Edits to an antibody Fv against a Vibrio phosphopantetheine attachment site domain protein

The target was a phosphopantetheine attachment site domain protein from Vibrio.

Target sequence: MEERLLAIWMDVSQLDNIDRDMTVFELGLDSIKVIDISEQIYKEMKIRLEWEEFNVISTFNDTLSLLNEKKALLENA

Starting Fv, numbered sequentially along each chain: VH: QVQLVQSGAEVKKPGASVKVSCKASGYIIGDYYTNWVRQAPGQGLEWMGEISRRDRFTYYDEKFQGRVTMTRDTSISTAYMELSRLRSDDTAVYYCARSDFGTPENRYYWGQGTTVTVSS VL: DIQMTQSPSFLSASVGDRVTITCRASQSVISYLAWYQQKPEKAPKRLIYKISTLDSGVPSRFSGSGSGTEFTLTISSLQPEDFATYYCQQYITPPETFGQGTKLEIK

The predicted pose of the binder on its target:
């Protein structure tokens, strides 16, 4: 999961390195790019993110923790 | 004002195909998901699949995989759902819906529905 | 696939009553639960998403609650225009799935 999420962040941000504790906004991205990241996550992982969970103040590390939690809940059916 | 207007009712024979159109106004169709949901007479709602924002991927329920194609033509603001190899249990009202999942607005709009009747 | 089961399937109530409809998921849907209203011969309309968030223009007498696998839709004071069929829906993972519906009739 972490490697795939990092690839999504780097692809959308066009950055070679990601500070994993910077917000999407601090990385220089806007709400359109937030939506693009959430869409790539849905396409690749089939996990939806609501705006309240993932927005311009979200970080890579926050998002990774959230996705790991959701994946565990979906797999424990 | 967001509005989705679907094509008219269709009567088909088993083995035929149907292509339902969904014309959007009040928004740019390529900026949103379009979902397709059907409802057989007297039955509940059944999700068929979706076509993504500009990302151009589709996701179909496995039940329809191989028989359904969802497309859109942004130049005429229209989404399409085509269902092939029709059978009598495909008789239903077919709805298009616009979703805006993962955005602050997160609105959901439905077309008026298109009745498709499959009978021999 | 996640199965959604509603109860009751049929409900009759009077104007002014407090009405509760329940929905159970076969596995956790976290908070990705929506409620729809459908009137005869009409398209569905989403009332609530994310368990408890009302869509724009939905009267405040509608509310949602629950978590994980158990959810409720409540109408605090039933109005004549609330005669409809109500569906819950999970949208956490595709294929999205609906409950079988609850038909609400006004006495």
């Amino acid at each position: 999961m972490e490697e795939r999420l990092l690839a999504i962040w780097m692809d959308v941000s066009q950055l070679d390195n990601i500070d994993r504790d910077m917000t999407v906004f601090e990385l220089g991205l806007d709400s359109i790019k937030v939506i693009d990241i959430s869409e790539q996550i849905y396409k690749e992982m089939k996990i939806r993110l609501e705006w309240e969970e993932f927005n311009v103040i979200s970080t890579f590390n926050d998002t990774l923790s959230l996705l790991n939690e959701k994946k565990a809940l979906l797999e424990n059916a | 004002q967001v509005q989705l207007v679907q094509s008219g009712a269709e009567v088909k024979k088993p083995g035929a195909s149907v292509k339902v159109s969904c014309k959007a106004s009040g928004y740019i169709i390529g900026d949103y998901y379009t979902n397709w949901v059907r409802q057989a007479p007297g039955q509940g709602l059944e999700w068929m699949g979706e076509i993504s924002r500009r990302d151009r991927f589709t996701y179909y329920d496995e039940k329809f995989q191989g028989r359904v194609t969802m497309t859109r033509d942004t130049s005429i603001s229209t989404a399409y759902m085509e269902l092939s190899r029709l059978r009598s249990d495909d008789t239903a009202v077919y709805y298009c819906a616009r979703s805006d999942f993962g955005t602050p607005e997160n609105r959901y709009y439905w077309g008026q529905g298109t009745t498709v009747t499959v009978s021999s | 696939d996640i199965q959604m089961t509603q109860s009751p399937s049929f409900l009759s109530a009077s104007v002014g009553d407090r009405v509760t409809i329940t929905c159970r998921a076969s596995q956790s849907v976290i908070s990705y639960l929506a409620w729809y209203q459908q009137k005869p011969e009409k398209a569905p309309k989403r009332l609530i998403y994310k368990i408890s968030t009302l869509d724009s223009g939905v009267p405040s007498r509608f509310s949602g609650s629950g978590s994980g696998t158990e959810f409720t839709l409540t109408i605090s004071s039933l109005q004549p225009e609330d005669f409809a069929t109500y569906y819950c829906q999970q949208y956490i993972t595709p294929p999205e799935t609906f409950g079988q519906g609850t038909k609400l009739e006004i006495k």

All structures and binding outcomes described here were computed predictions, not measurements.

The first variant was light Ile30Thr + light Tyr32Trp. Light Ile30 had rested against target Lys70 and Leu73, while light Tyr32 hydrogen-bonded to target Glu53, Lys70 and the backbone of Arg48 and Glu50. Predicted binding strength was far lower than for the starting design. No reliable binding arrangement emerged, so the contacts could not explain the loss.

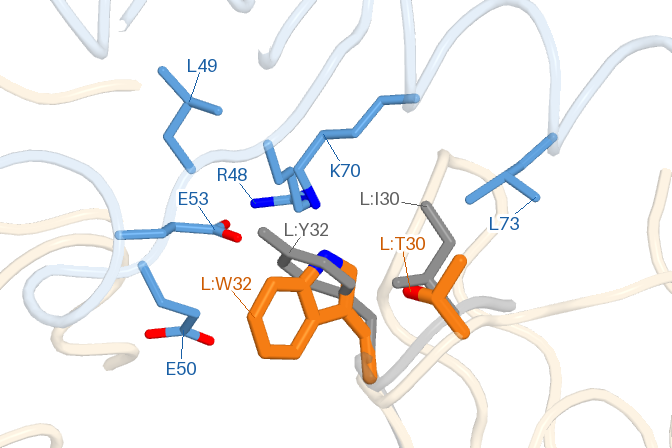
Light Ile30Thr + light Tyr32Trp, with old side chains in gray, new ones in orange, and target Arg48, Glu50, Glu53, Lys70 and Leu73 in blue. Only one of the repeated predictions is pictured each time, with dashes for its possible hydrogen bonds; the description keeps to bonds found in a majority of the models.

Light Gln27Leu + light Pro94Phe replaced a glutamine bonded to the backbone of target Leu74 and a proline lying against target Tyr42 and Lys46. The pair was predicted to make the Fv a looser binder. Light Leu27 found no lasting partner, and light Phe94 kept only target Lys46. Either the lost hydrogen bond or the lost packing could have been responsible.

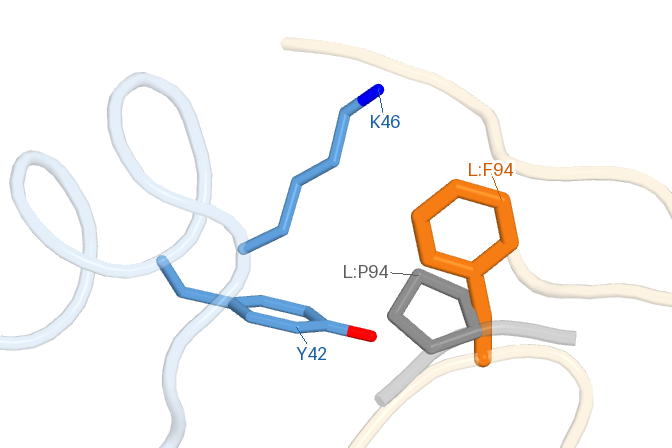
Light Pro94Phe beside target Tyr42 and Lys46.

Heavy Phe101Tyr + light Glu96Leu altered the surroundings of target Arg48, which had packed against the phenylalanine and formed a salt bridge with the glutamate. When these edits were introduced, predicted binding improved, and both were carried forward. Heavy Tyr101 kept the packing, while light Leu96 only grazed target Tyr42 and Arg48. The arginine also lost its salt bridge to heavy Glu50, but gained packing from light Tyr91 and Ile92 and a backbone hydrogen bond with the latter. A closer fit may have outweighed the lost charge pairing.

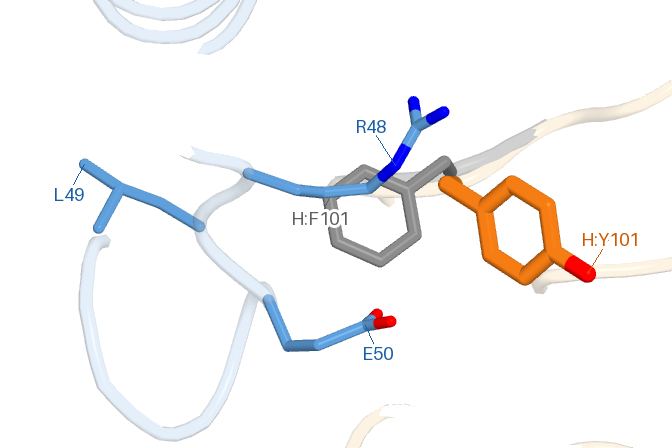
Heavy Phe101Tyr with target Arg48, Leu49 and Glu50.

Heavy Glu50Ile replaced a CDR-H2 residue that hydrogen-bonded to and packed against target Tyr42. The prediction classed it as strongly affinity-reducing. The Fv sat differently on the target, with heavy Ile50 against target Ile32. Isoleucine cannot accept a side-chain hydrogen bond, which suggested that the glutamate had helped set the original orientation.

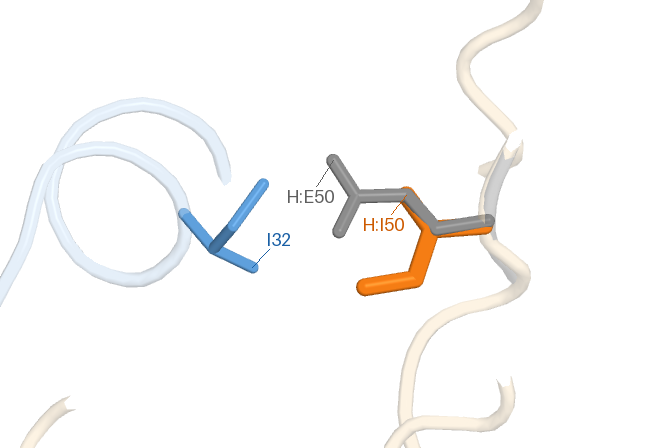
Heavy Glu50Ile near target Ile32, with the earlier binder superimposed on the variant's pose.

Heavy Tyr101Phe + light Pro94Leu removed the hydroxyl from the ring against target Arg48 and replaced the proline against target Tyr42 and Lys46. With these edits, the Fv was expected to bind far worse. It could not be placed on the target with confidence. The starting design had accommodated heavy Phe101, which cast some suspicion on the proline edit, although neither was isolated.

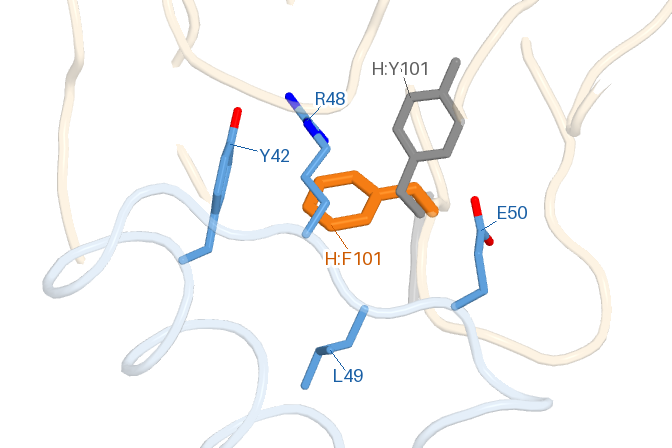
Heavy Tyr101Phe with target Tyr42, Arg48, Leu49 and Glu50.

In heavy Arg56Leu + light Ile30Ala, the outgoing arginine had paired with target Glu39, and the isoleucine had touched target Lys70, Leu73 and Leu74. Computed binding strength was about level with the best design so far, and the edits were not kept. Heavy Leu56 made no steady contact and light Ala30 hardly reached the target. Salt bridges from heavy Glu50 to target Arg48 and from heavy Asp55 to target Lys43 appeared and may have compensated.

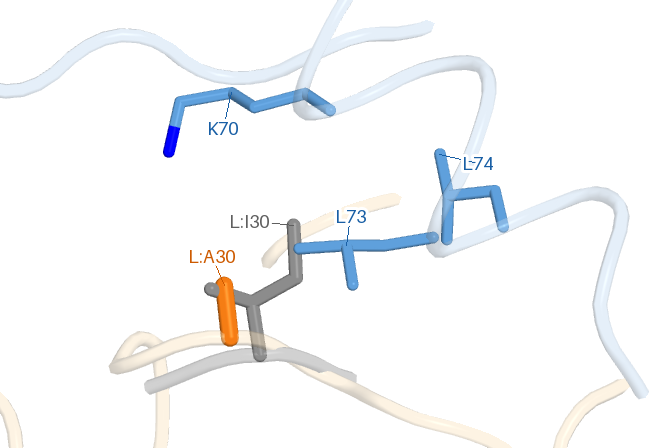
Light Ile30Ala facing target Lys70, Leu73 and Leu74.

Light Ile30Tyr changed only that isoleucine, in CDR-L1 beside target Lys70, Leu73 and Leu74. It made the Fv a far tighter binder in the prediction and was carried forward. The tyrosine lay against target Glu69, Lys70 and Leu73, and its broad ring probably covered this helical surface better than a short branched chain. Changes elsewhere may have contributed, as heavy Glu50 regained target Arg48 and heavy Tyr59 engaged target Tyr42.

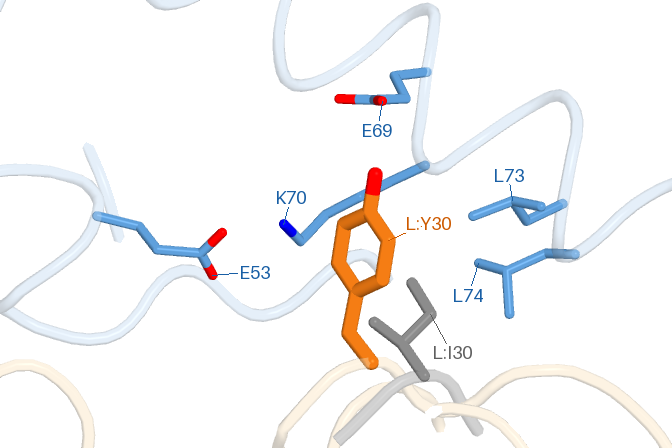
Light Ile30Tyr with target Glu53, Glu69, Lys70, Leu73 and Leu74.

Heavy Phe57Trp + light Tyr30Ile enlarged the ring lying on target Glu39, Tyr42 and Lys43 and removed the one on target Glu69, Lys70 and Leu73. When the pair was introduced, modelled binding declined sharply. Heavy Trp57 kept the same partners, but light Ile30 fell short of target Glu69, and heavy Glu50 and Arg56 lost their salt bridges. Reversing the preceding gain was a plausible cause, though the tryptophan may have added to it.

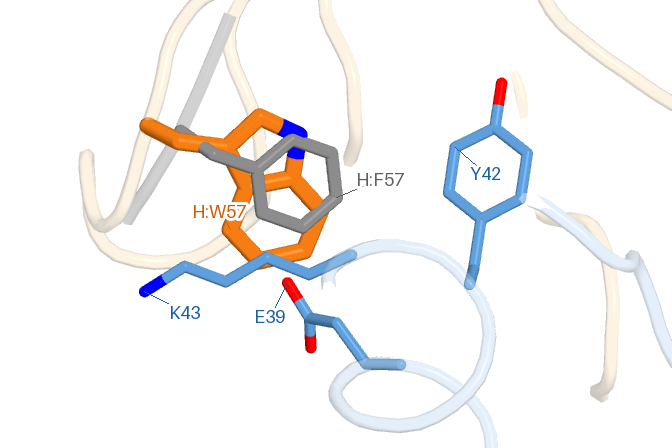
Heavy Phe57Trp against target Glu39, Tyr42 and Lys43.

The next variant was heavy Tyr59Asn + heavy Pro104Met. The tyrosine had bonded to the backbone of target Tyr42 and Lys43 and leaned on target Tyr42 and Lys46, while the proline touched target Trp51. The variant was predicted to be affinity-reducing. Heavy Asn59 reached only target Lys46, and heavy Met104 had no stable contact. Nearby heavy Thr103 and Asn106 also let go of the target, suggesting a disturbance of CDR-H3.

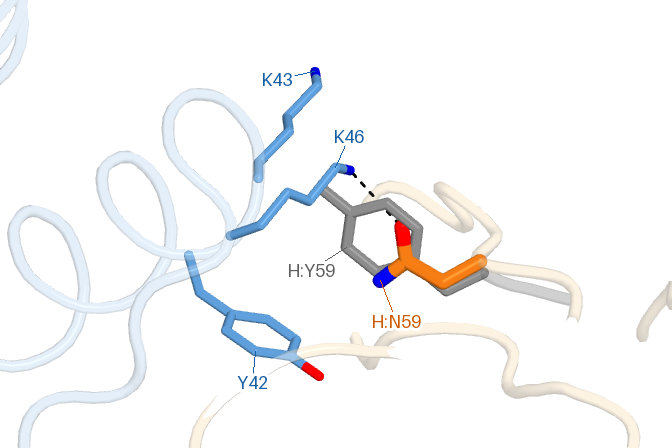
Heavy Tyr59Asn with target Tyr42, Lys43 and Lys46.

Heavy Arg54Lys + light Tyr30Arg replaced the salt-bridge partner of target Asp36 and the ring on target Glu69, Lys70 and Leu73. So edited, the Fv was expected to bind much worse. Heavy Lys54 lost the bridge. Light Arg30 paired with target Glu53 and Glu69 but sat close to the positive charge of target Lys70. Repulsion and the loss of the ring may have outweighed those new pairings.

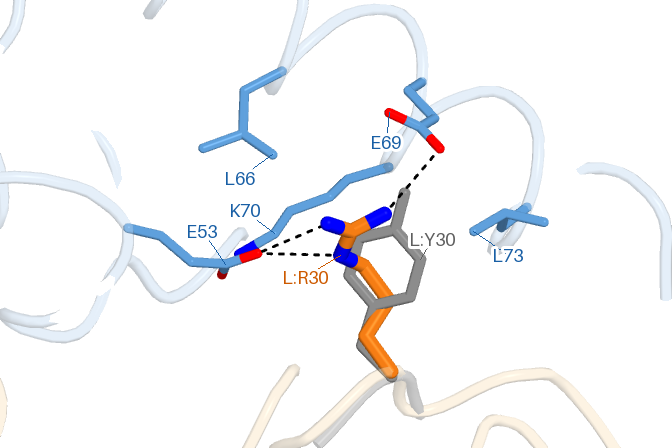
Light Tyr30Arg among target Glu53, Leu66, Glu69, Lys70 and Leu73.

Light Ser31Met lengthened a CDR-L1 residue that had no consistent contact with the target. Predicted binding strength was far below that of the best design so far. The methionine packed against target Glu50 and Glu53, while heavy Glu50 lost its bridge to target Arg48. A nonpolar chain probably suited this acidic patch poorly, because it would shield the charges from water without pairing with them.

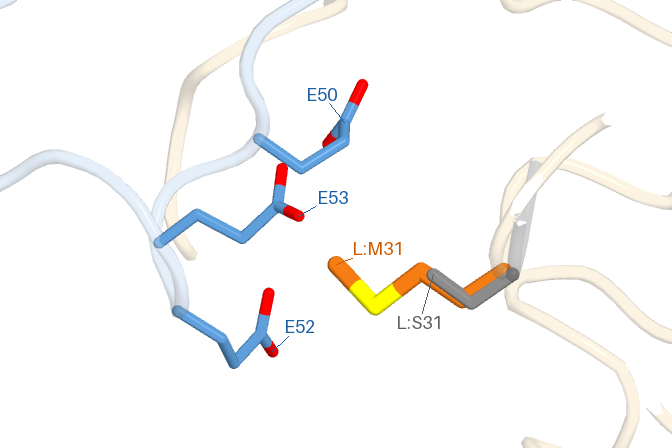
Light Ser31Met near target Glu50, Glu52 and Glu53.

Light Tyr32Arg + light Leu96Gln replaced a tyrosine bonded to target Glu53 and the backbone of Arg48 and Glu50, together with a leucine that brushed target Tyr42 and Arg48. The computed result was a far looser binder. Light Arg32 formed a salt bridge with target Glu53 but lost the backbone bond to target Glu50 and the packing against target Leu49. Light Gln96 remained marginal, so the missing tyrosine seemed the likelier cause.

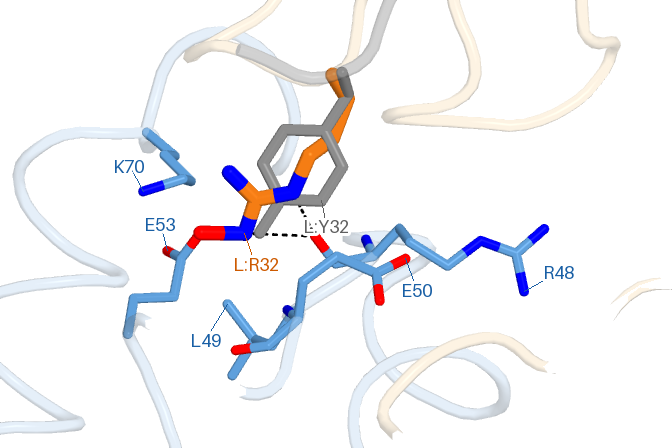
Light Tyr32Arg with target Arg48, Leu49, Glu50, Glu53 and Lys70.

Heavy Arg53Trp + light Tyr30Gly exchanged an arginine paired with target Glu39 and the tyrosine on target Glu69, Lys70 and Leu73. When both were introduced, predicted binding fell steeply. Heavy Trp53 found no steady partner, and light Gly30 only skimmed target Leu73. Heavy Tyr33 and Arg56 also lost target Glu39, so the damage probably came from both regions.

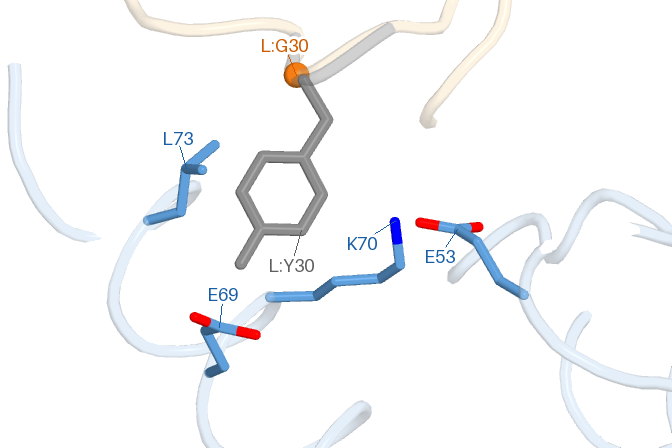
Light Tyr30Gly opposite target Glu53, Glu69, Lys70 and Leu73.

Light Ser31Lys + light Pro94Met changed the serine that lacked a regular partner and the proline against target Tyr42 and Lys46. The pair was computed to be strongly affinity-reducing. Light Lys31 stayed unengaged and light Met94 kept the proline's partners, so the local contacts did not explain the result. The effect may have been indirect, since heavy Tyr59 lost target Tyr42 and heavy Glu50 lost target Arg48.

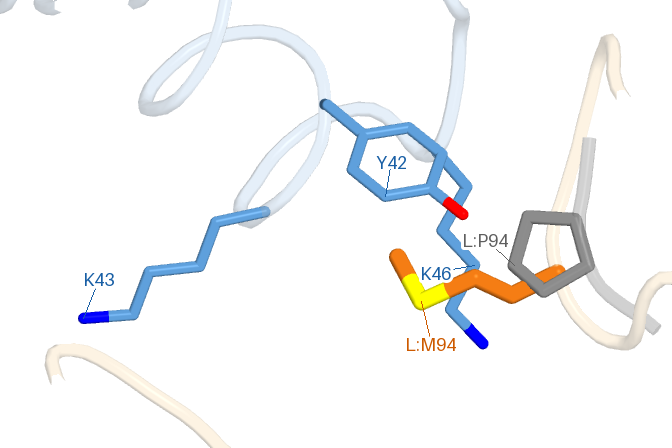
Light Pro94Met beside target Tyr42, Lys43 and Lys46.

Light Tyr30Leu put an aliphatic side chain in place of the ring on target Glu69, Lys70 and Leu73. With this single edit, the Fv was expected to bind far worse. Like isoleucine, leucine touched target Lys70 and Leu73 but missed Glu69. Hydrophobicity alone therefore seemed insufficient, and the tyrosine's reach, flat shape or hydroxyl probably mattered.

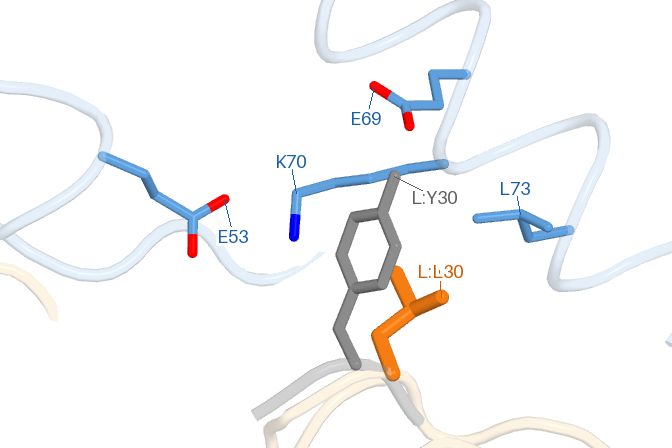
Light Tyr30Leu with target Glu53, Glu69, Lys70 and Leu73.

Heavy Tyr59Phe + light Tyr32Phe removed the hydroxyl from each ring. The heavy tyrosine had bonded to the target backbone at Tyr42 and Lys43, and the light one to target Glu53 and the backbone at Arg48 and Glu50. Modelled binding strength was lower than for the best design so far. Both phenylalanines kept their packing but made no hydrogen bonds, suggesting that at least one of the hydroxyls contributed.

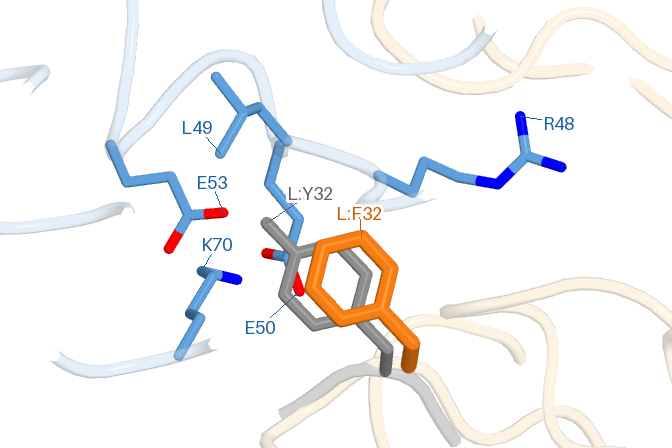
Light Tyr32Phe with target Arg48, Leu49, Glu50, Glu53 and Lys70.

Heavy Arg54Gly removed the CDR-H2 side chain paired with target Asp36. It was predicted to leave the Fv neither appreciably tighter nor looser, and it was not kept. The salt bridge disappeared with no other change in contacts. That pairing apparently contributed little, as is common for salt bridges exposed to water.

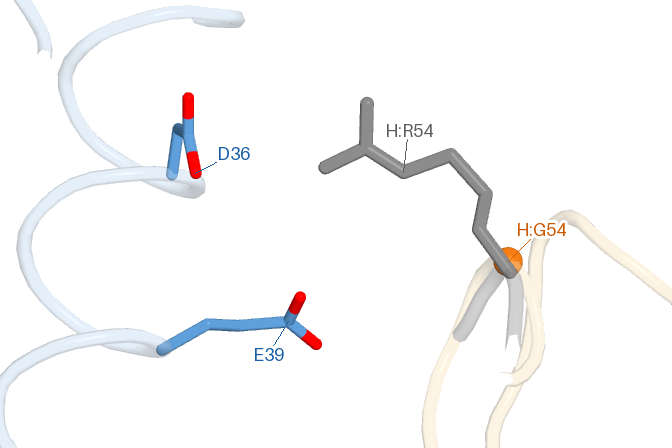
Heavy Arg54Gly near target Asp36 and Glu39.

Heavy Glu105Val + light Lys50His replaced a CDR-H3 glutamate with no lasting target contact and a CDR-L2 lysine resting on target Glu52. When these edits were introduced, predicted binding improved, and both were kept. Heavy Val105 remained unengaged and light His50 still touched target Glu52, while heavy Arg53 gained a salt bridge to target Asp36. The local contacts offered no clear explanation. Removing a negative charge from a loop facing an acidic surface may have helped, but neither edit was tested alone.

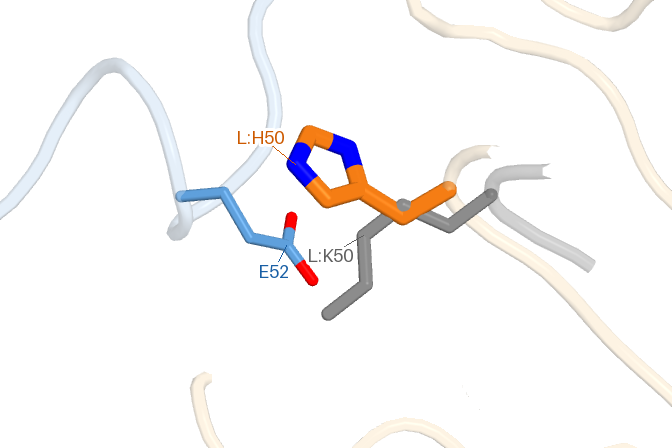
Light Lys50His beside target Glu52.

The best design overall carried heavy Phe101Tyr + heavy Glu105Val + light Ile30Tyr + light Lys50His + light Glu96Leu. It was predicted to bind far better than the starting design, with a confidently modelled interface.

Final Fv: VH: QVQLVQSGAEVKKPGASVKVSCKASGYIIGDYYTNWVRQAPGQGLEWMGEISRRDRFTYYDEKFQGRVTMTRDTSISTAYMELSRLRSDDTAVYYCARSDYGTPVNRYYWGQGTTVTVSS VL: DIQMTQSPSFLSASVGDRVTITCRASQSVYSYLAWYQQKPEKAPKRLIYHISTLDSGVPSRFSGSGSGTEFTLTISSLQPEDFATYYCQQYITPPLTFGQGTKLEIK

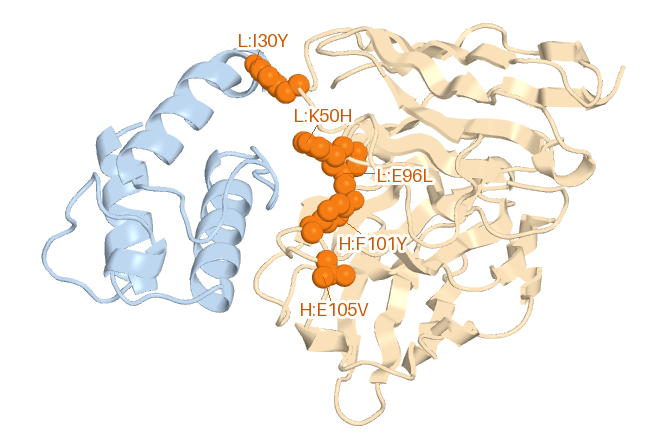
The final complex, with the target in pale blue, the binder in pale orange and side chains that differ from the start as orange spheres.

Overall, the predictions favored tyrosines that combined packing with hydrogen bonds to the target backbone. The clearest case was light Tyr30, which covered target Glu69, Lys70 and Leu73 and, in the final design, bonded to the backbone of target Glu69. Light Tyr32 along target Arg48 to Glu53 and heavy Tyr59 at target Tyr42 and Lys43 followed the same pattern, although their evidence came from paired edits.

Around target Tyr42 and Arg48, the predictions favored keeping the carboxylate of heavy Glu50 and, less certainly, the compact ring of light Pro94, with heavy Tyr101 and light Leu96 preferred as a pair. Target Glu39 was held by aromatic heavy Tyr33 and Phe57 and by basic heavy Arg53 and Arg56, whereas heavy Arg54 appeared dispensable. Heavy Val105 and light His50 were also favored together.

The predictions argued most directly against isoleucine at heavy 50, aliphatic replacements for light Tyr30 and a long nonpolar side chain in place of light Ser31. Variants with arginine at light 30 or 32 also fared poorly despite new salt bridges, so added charge pairing seemed no substitute for a well-fitted aromatic ring on this target.